Biochemist: The target is a bacterial nucleotidyltransferase: MADRTDLKAALKIVEKYAELLKETMDVKGVYLFGSFVRGGFDEDSDIDVAVISDEFNGDIVDDTLKLMRIRRKVDNRIEPHPFLAKDFNENNPFVRELMSNNIKVA

The starting binder is an antibody Fv: VH: QVQLKESGPGLVAPSQSLSITCTVSGFSLTDYDVHWVRQPPGKGLEWLGVILNLGLKFYNSALMSRLSINRDNSKSQVFLKLNSLQTDDTAIYYCARGGPLFANSPDYWGQGTLVTVSA VL: DIQMTQSPASLSASVGETVTITCRASENIFFNLAWYQHKQGKSPQLLVYNLMFLAEGVPSRFSGSGSGTQFSLKINSLQPEDFGSYYCQHTVSSRRTFGGGTKLEIK

Modelled complex:
């Protein structure tokens, strides 16, 4: 069962990830979501992170790989989800779900 | 240094519209969310809505038919508009900065501006 | 909508005492809870976010705890500047409901 210590650790990991992302790209937002904010995670759970930037090219595979190259310097449990800033709006069903339960880290 | 300041009309008649401007300094509206909160006399705090750094907006569901939030990033201003005023809309209105270091929770608040809705 | 029930509505205490204020949510809000201090004539001030993290500049005598639907703000060794009103707020989704407040008065 998830507890306060595990969330605190996940936030610290995502904060470091956000710092590294900002060194390499223009980051418009970083959100922790998924099981770590709902409290249903364990030590094997992915750390779901939404990353918003104008610098993504819009190809989900390429954009995700860019984010994964950076996560290896932090924690391999990070599961990055790239978004173009223009696609981060209320018409996107994933954005609506994300905004229902998240912690904005950056 | 981070500052927010509300500017509103003071006294407004019922059925009219309320417009309040939040002028910010020390940060960019493209980097931080801005929340609106009010406190009626003798009552607790009531969250009104938020505009995110990316421009997405969310409103208190009880007020959303009468409420809009807009901004002008180049002027560092956020605007609150509340239509069809009633006397129970009398309150101190605050704007407050949220994101990214404090996870959706407003950290810096304006001093507030009192708006009285009276015939 | 998620309702926040805060208790007690008012509380009297002396400098040096320890107090606890509670907040109950109508449904599971996970870690999505904040605490604010609001003194008359001042703006509200964030104390605790995401259940247990202290905002910048907040003394360590403040602490937040709880889980699911039951939450507490504890203030150890009260100081004169701690008297005022306290509010919890859920931060789940786009809606952000405050509790009814607790007025902490000097005894």
């Amino acid at each position: 069962m998830a507890d306060r210590t595990d969330l605190k650790a996940a936030l610290k990991i995502v904060e470091k990830y956000a710092e590294l992302l900002k060194e390499t790209m223009d980051v418009k937002g970083v959100y922790l979501f998924g099981s770590f904010v709902r409290g249903g995670f364990d030590e094997d759970s992915d750390i779901d992170v939404a990353v918003i930037s104008d610098e993504f090219n819009g190809d989900i595979v390429d954009d995700t790989l860019k984010l994964m190259r950076i996560r290896r310097k932090v924690d391999n449990r990070i599961e990055p989800h790239p978004f173009l800033a223009k696609d981060f709006n209320e018409n996107n069903p994933f954005v609506r779900e994300l905004m229902s339960n998240n912690i904005k880290v950056a | 240094q981070v500052q927010l300041k509300e500017s509103g009309p003071g006294l407004v008649a019922p059925s009219q519209s309320l417009s309040i401007t939040c002028t910010v300094s020390g940060f960019s509206l493209t980097d931080y969310d801005v929340h609106w909160v009010r406190q009626p006399p003798g009552k607790g705090l009531e969250w009104l809505g938020v505009i995110l750094n990316l421009g997405l907006k969310f409103y208190n569901s009880a007020l959303m038919s009468r409420l809009s939030i807009n901004r002008d990033n180049s002027k560092s201003q956020v605007f609150l508009k509340l239509n069809s005023l009633q006397t129970d809309d009398t309150a101190i209105y605050y704007c407050a900065r949220g994101g990214p270091l404090f996870a959706n929770s407003p950290d810096y608040w304006g001093q507030g501006t009192l708006v009285t809705v009276s015939a | 909508d998620i309702q926040m029930t805060q208790s007690p509505a008012s509380l009297s205490a002396s400098v040096g005492e320890t107090v606890t204020i509670t907040c109950r949510a109508s449904e599971n809000i996970f870690f999505n809870l904040a605490w604010y201090q609001h003194k008359q004539g001042k703006s509200p001030q964030l104390l605790v976010y995401n259940l247990m993290f202290l905002a910048e500049g907040v003394p360590s005598r403040f602490s937040g705890s709880g889980s699911g639907t039951q939450f507490s703000l504890k203030i150890n060794s009260l100081q004169p500047e701690d008297f005022g009103s306290y509010y919890c707020q859920h931060t789940v989704s786009s809606r952000r409901t405050f509790g009814g407040g607790t007025k902490l008065e000097i005894k």

How does it sit?

Structural biologist: Every structure and binding effect here is computed rather than measured. Numbering is sequential along each chain; H: and L: mark the antibody's heavy and light chains, and target residues have no prefix.

The heavy chain surrounds K104, on a target strand. H:D33 forms a salt bridge with it, H:N53 hydrogen-bonds to it and to the K28 backbone, and H:A103 pairs with its backbone. CDR-H2 lays hydrophobic side chains over F88 and M99, while light-chain phenylalanines rest against helical residues L7, K8, L11 and R38. This is our first template.

Biochemist: Would H:L54Y with L:F31N likely compromise its hold on the target?

Structural biologist: Yes, severely, by prediction. H:L54 nestles among K28, I52 and F88, and L:F31, in CDR-L1, lies against L7. The mutant has no reliable pose, so I can only infer that tyrosine crowds the first site or asparagine leaves L7 uncovered.

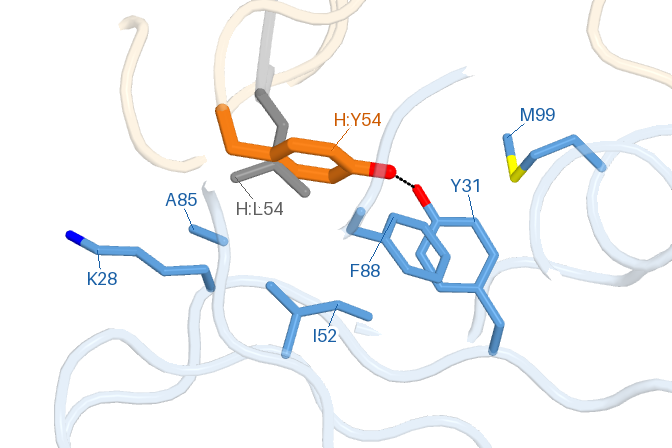
H:L54Y near K28, I52 and F88, with the old side chain gray, the new one orange and target residues blue. These views use one predicted model apiece and draw its polar contacts as dashes; only those that persist from model to model count as bonds in the text.

Biochemist: Would you expect H:D33E with H:L54F to loosen the hold?

Structural biologist: Yes, the predicted hold loosens greatly, leaving no trustworthy placement. Glutamate keeps the charge facing K104 from CDR-H1 but reaches farther, and phenylalanine stays hydrophobic but outgrows leucine. Either change of shape might be responsible.

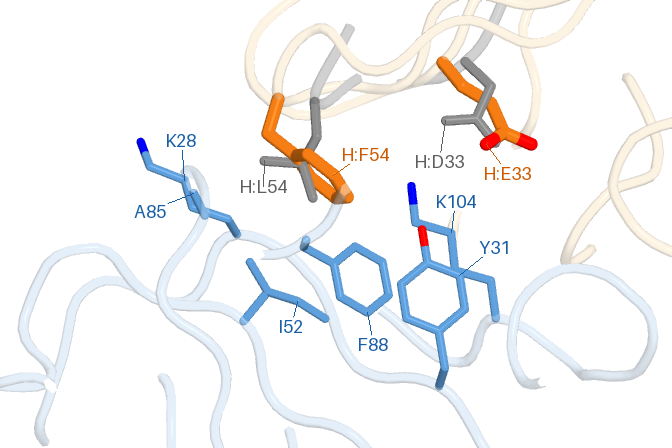
H:L54F and H:D33E with K28, I52, F88 and K104.

Biochemist: Would H:A103V with L:F53L be a step backward?

Structural biologist: Yes, modelled binding worsens sharply and the pose becomes uncertain. A branched valine in CDR-H3 could disturb the backbone pairing with K104, while leucine in CDR-L2 may cover K8 and L11 less well than the ring.

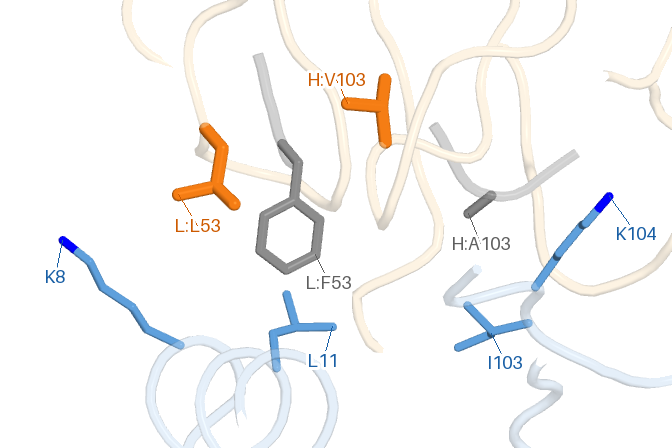
L:F53L and H:A103V with K8, L11, I103 and K104.

Biochemist: Would H:N53A with H:G99V compromise the grip?

Structural biologist: Yes, the prediction is far weaker, with no settled pose. Alanine cannot make asparagine's side-chain hydrogen bonds to K28 and K104. H:G99 has no steady target contact, though valine might restrict how CDR-H3 bends.

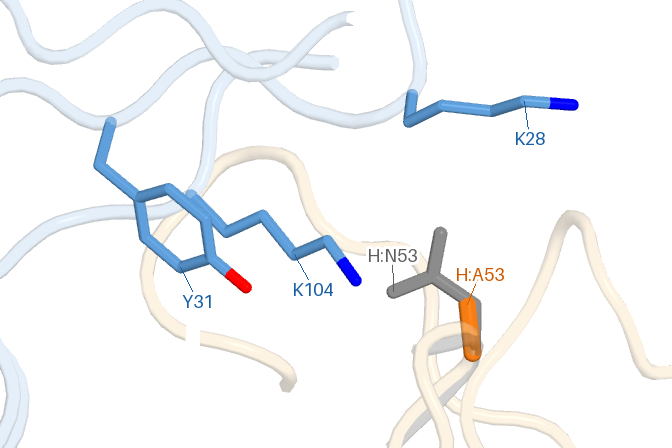
H:N53A laid onto the template's pose, near K28, Y31 and K104.

Biochemist: Should H:N104Q with L:F31N loosen it?

Structural biologist: Yes, it is expected to loosen drastically. H:N104, in CDR-H3, hydrogen-bonds to the side chain and backbone of N102, and the longer glutamine may overshoot. The ring against L7 is also removed again. With no dependable pose, neither explanation can be checked.

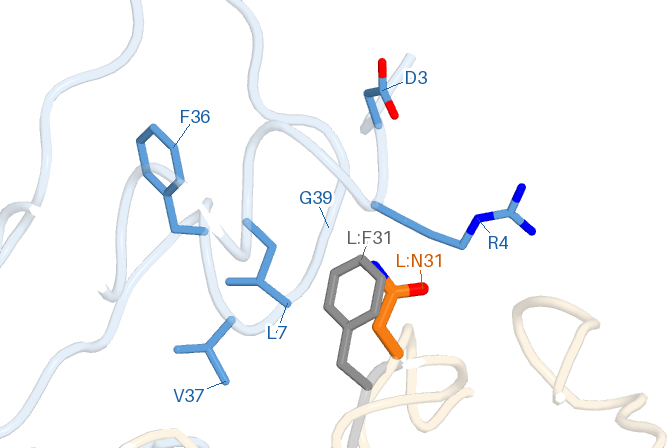
L:F31N near L7, F36 and V37.

Biochemist: Would H:D33W with H:L56H set the binder back?

Structural biologist: Yes, a long way in predicted binding, and it finds no convincing position. Tryptophan cannot form the salt bridge to K104, and histidine puts a polar ring where leucine leans on loop residues N89 and E90.

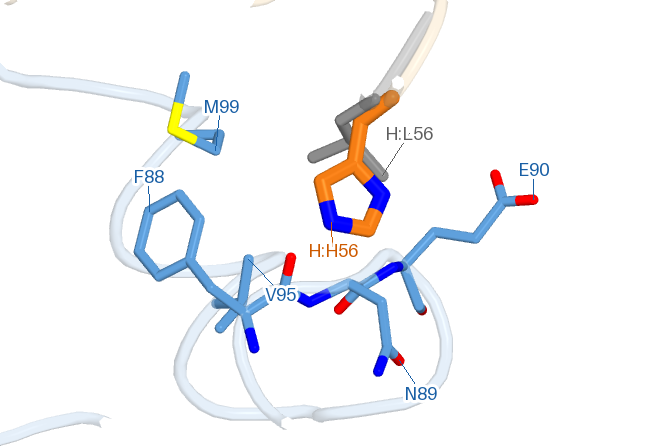
H:L56H laid onto the template's pose, near F88, N89 and E90.

Biochemist: Are H:L52D and L:L51I likely to compromise the hold?

Structural biologist: Yes, the computed hold is much poorer, and the new contacts are unresolved. H:L52 touches M99, and L:L51 touches R4. Adding a charge beside methionine looks harsher than rearranging leucine's branch, but this pair cannot separate them.

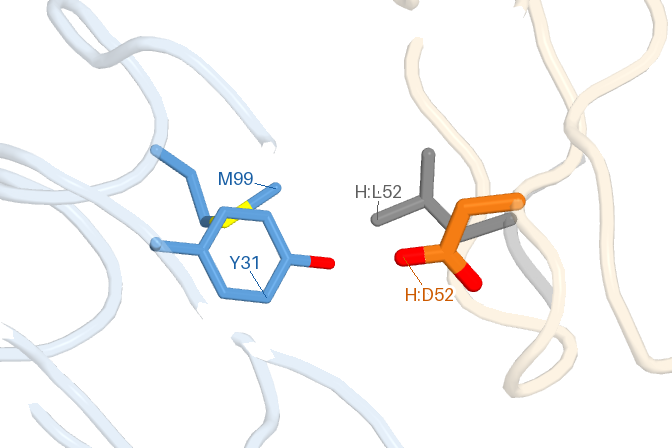
H:L52D near Y31 and M99.

Biochemist: Would you expect H:L52D alone to loosen it?

Structural biologist: Yes, this substitution suffices for a large predicted loss, again without a reliable pose. Aspartate probably pays to shed water beside M99 and gets no compensating charge from it.

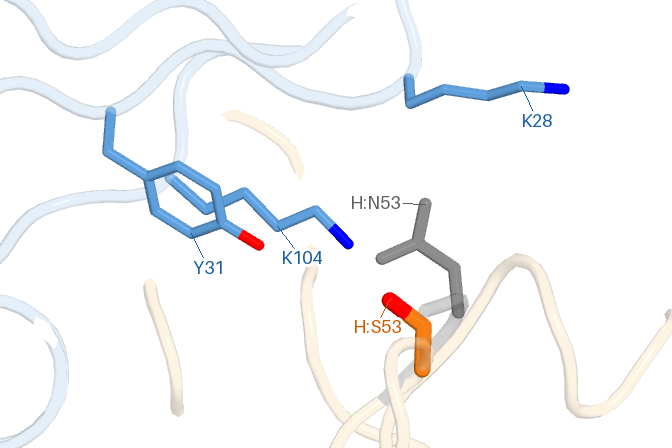
H:N53S near K28, Y31 and K104.

Biochemist: That question belongs after another mutant, H:N53S with H:P100Y. Would that pair be a step backward?

Structural biologist: Yes, predicted binding worsens greatly, with no clear placement. Serine may be too short to link K28 and K104. Tyrosine also adds bulk and removes proline's constraint where CDR-H3 only grazes K104, V105 and A106.

Biochemist: And does H:L52D by itself tell us anything about L:L51I?

Structural biologist: Only that the isoleucine isn't needed to explain their joint result. The starting design remains the template.

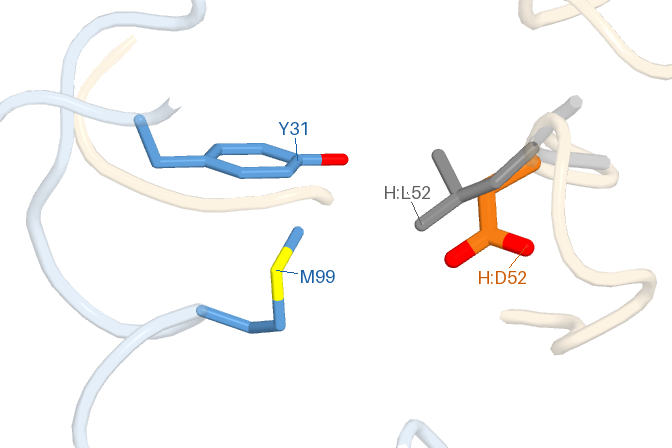
H:L52D laid onto the template's pose, beside Y31 and M99.

Biochemist: Would H:D33Y with H:P100M likely compromise the hold?

Structural biologist: Yes, heavily in the model, which cannot place this mutant with confidence. Tyrosine removes the negative charge paired with K104, a plausible cause, although methionine could also alter the loop at H:P100.

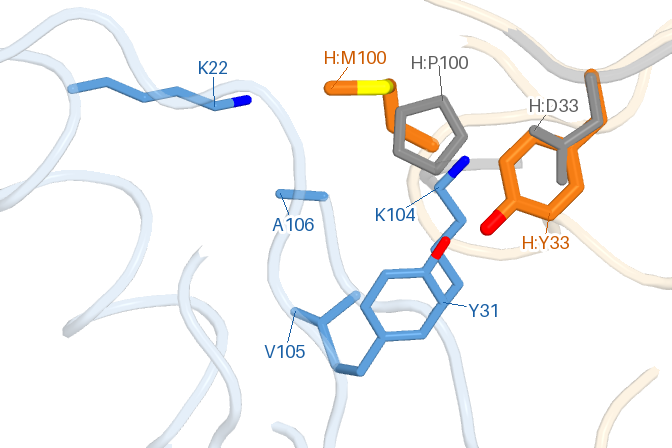
H:P100M and H:D33Y laid onto the template's pose, near K104, V105 and A106.

Biochemist: Would you expect L:N50D to loosen it?

Structural biologist: Yes, the predicted grip is far looser, with no firm pose. This CDR-L2 asparagine rests on I103. Aspartate is nearly the same size, which suggests that charge is poorly tolerated against that hydrophobic side chain.

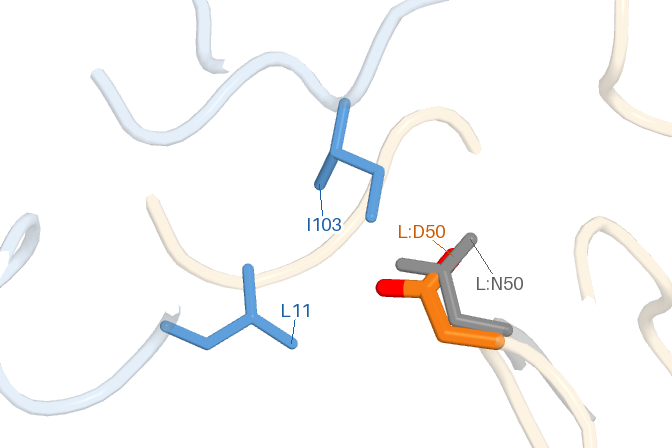
L:N50D near L11 and I103.

Biochemist: Would H:P100S with L:S94T be a step backward?

Structural biologist: No, a predicted step forward, and this becomes the template. Serine gives up proline's faint contact with the K104 strand. In CDR-L3, where L:S94 merely brushes M99, threonine makes a backbone-to-backbone hydrogen bond with it. Elsewhere, H:F102 gains contact with V105, while H:L52 leaves M99. Removing proline may let CDR-H3 resettle, but neither substitution can take sole credit.

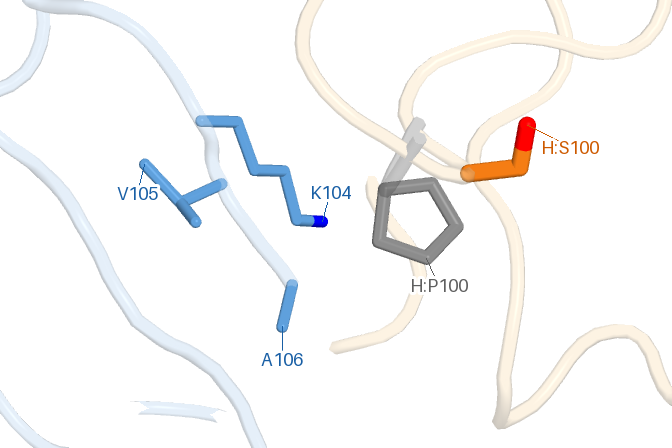
H:P100S near K104, V105 and A106.

Biochemist: Would H:D33E with L:S93G compromise this template's hold?

Structural biologist: Yes, the modelled hold weakens. Glutamate keeps the K104 salt bridge, but glycine only skims M99 through N102, where serine sits against S100. L:F31 trades A2 for F36 and I103, and L:F30 loses V37. A more flexible CDR-L3 might be the cost, though the longer acid could contribute.

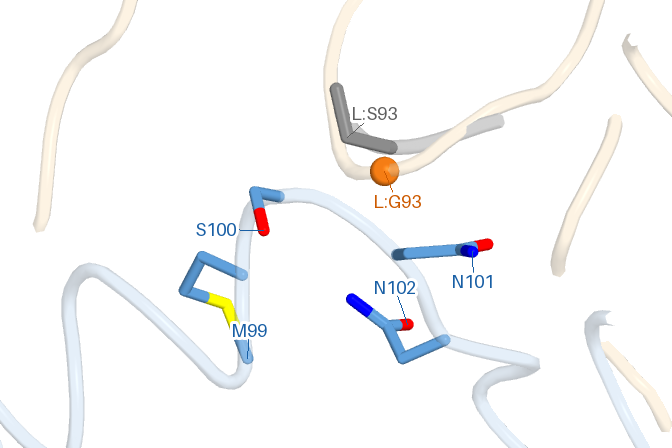
L:S93G near M99, S100, N101 and N102.

Biochemist: Should L:N50R with L:T91R loosen the hold?

Structural biologist: Yes, greatly, by prediction, and no pose is dependable. In the template, L:N50 lightly touches L7, L11 and I103, and L:T91 just reaches N102. Two long, positive side chains may not fit there.

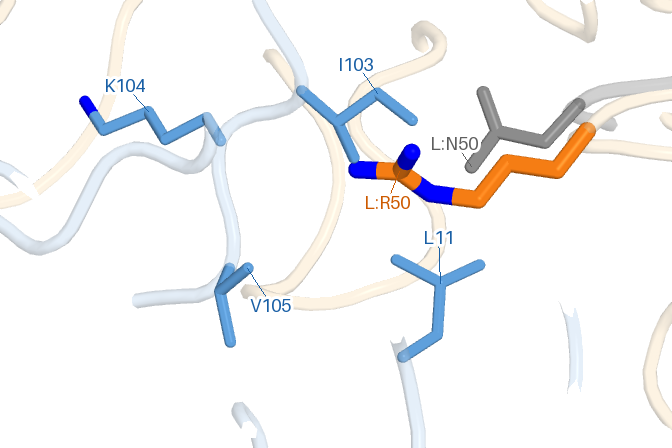
L:N50R laid onto the template's pose, near L11, I103 and K104.

Biochemist: Would H:N53E be a setback?

Structural biologist: Yes, computed binding falls steeply and the placement is uncertain. Glutamate might seem a good partner for K104, but asparagine also bonds to the K28 backbone. Glutamate is longer and its side chain cannot donate a hydrogen bond, so it probably cannot serve both.

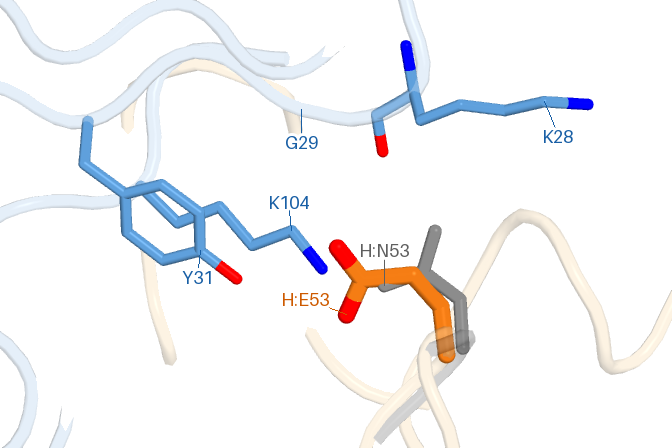
H:N53E laid onto the template's pose, near K28, G29 and K104.

Biochemist: Would H:F102W likely compromise the hold?

Structural biologist: Unlikely; the hold is predicted to tighten, and this mutant becomes the template. Phenylalanine contacts L11, E15 and V105. Tryptophan keeps those, adds L32 and I103, and hydrogen-bonds to E15, while its backbone pairs with V105. The larger ring seems to fill the space between helix and strand better. H:S100 gains a backbone hydrogen bond to K22, H:L101 reaches E19, and L:F31 exchanges A2 and G39 for L11, though H:N104 loses its bond to the N102 backbone.

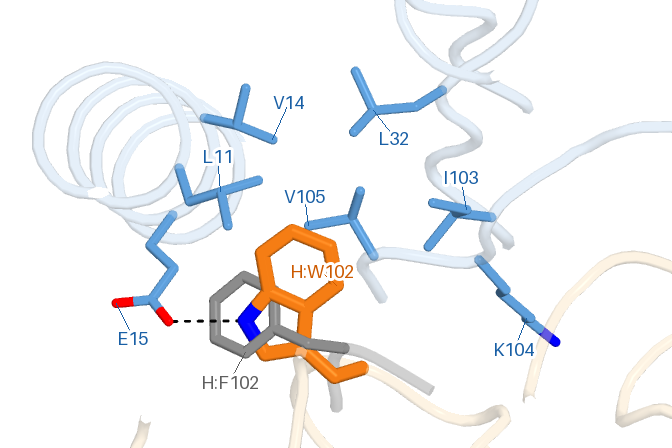
H:F102W among L11, E15, L32, I103 and V105.

Biochemist: Would you expect H:G98P with H:L101I to loosen it?

Structural biologist: No, the modelled hold tightens, and both join the template. Leucine contacts E19, whereas isoleucine spans E15, A18 and E19 along the helix. Neither glycine nor proline steadily touches the target, but proline may stiffen CDR-H3; their contributions can't be separated. H:D31 gains a salt bridge with K28, H:L56 reaches M99, and H:A103 pairs with the V105 backbone. H:W102 loses its E15 hydrogen bond, so that bond seems dispensable.

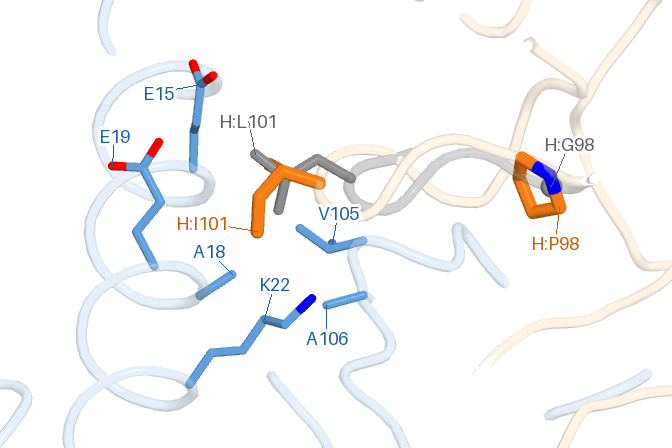
H:L101I and H:G98P with E15, A18, E19 and K22.

Biochemist: Would H:N104L be a step backward?

Structural biologist: Yes, a large one in predicted binding, with no credible pose. H:N104 now lies against I103 and pairs its backbone with K104. Leucine could in principle do both, so these contacts don't explain the loss.

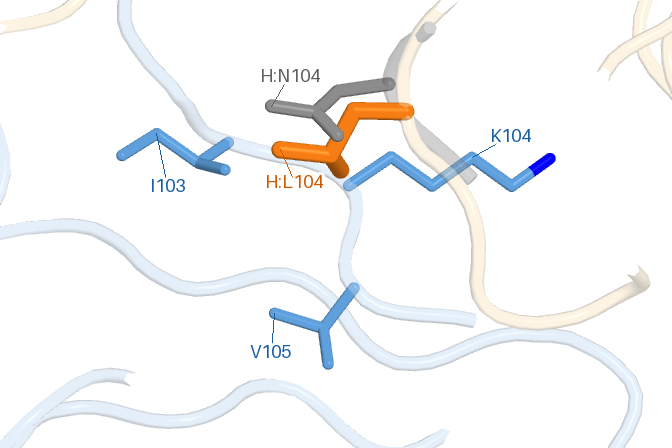
H:N104L near I103, K104 and V105.

Biochemist: Which design comes out best?

Structural biologist: The one carrying H:G98P, H:P100S, H:L101I, H:F102W and L:S94T: VH: QVQLKESGPGLVAPSQSLSITCTVSGFSLTDYDVHWVRQPPGKGLEWLGVILNLGLKFYNSALMSRLSINRDNSKSQVFLKLNSLQTDDTAIYYCARPGSIWANSPDYWGQGTLVTVSA VL: DIQMTQSPASLSASVGETVTITCRASENIFFNLAWYQHKQGKSPQLLVYNLMFLAEGVPSRFSGSGSGTQFSLKINSLQPEDFGSYYCQHTVSTRRTFGGGTKLEIK

It is predicted to bind far better than the start, with a confidently modelled interface.

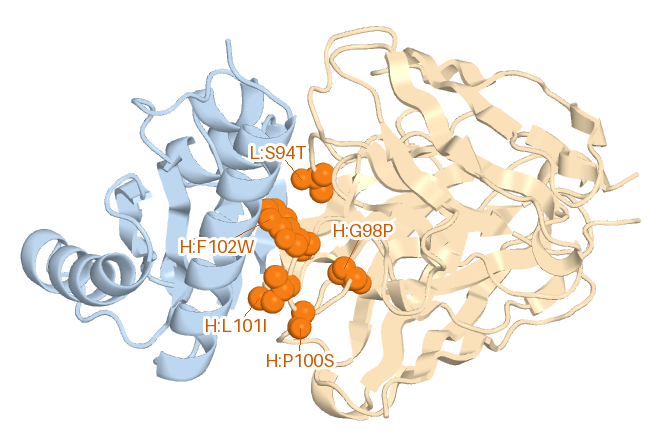
The whole final complex, with the target pale blue, the binder pale orange and side chains that differ from the start as orange spheres.

Biochemist: So what does this target want from a binder?

Structural biologist: The predictions favor a CDR-H3 whose backbone pairs with K104 and V105 through H:W102, H:A103 and H:N104, with that large aromatic between strand and helix and the branched, hydrophobic H:I101 along the helix. They favor an acid at H:D33 for K104, another at H:D31 for K28, and the short amide of H:N53 linking both lysines. Around these go hydrophobic side chains: H:L54, H:L56 and H:F58 over F88 and M99, and L:F31, L:M52 and L:F53 over L7, K8 and L11.

The clearest things to avoid, each seen in a single substitution, are acids at H:L52, H:N53 or L:N50, and leucine at H:N104. Aromatics at H:D33 or H:L54, smaller residues at H:N53 and asparagine at L:F31 also look unfavorable, though that evidence comes only from paired substitutions.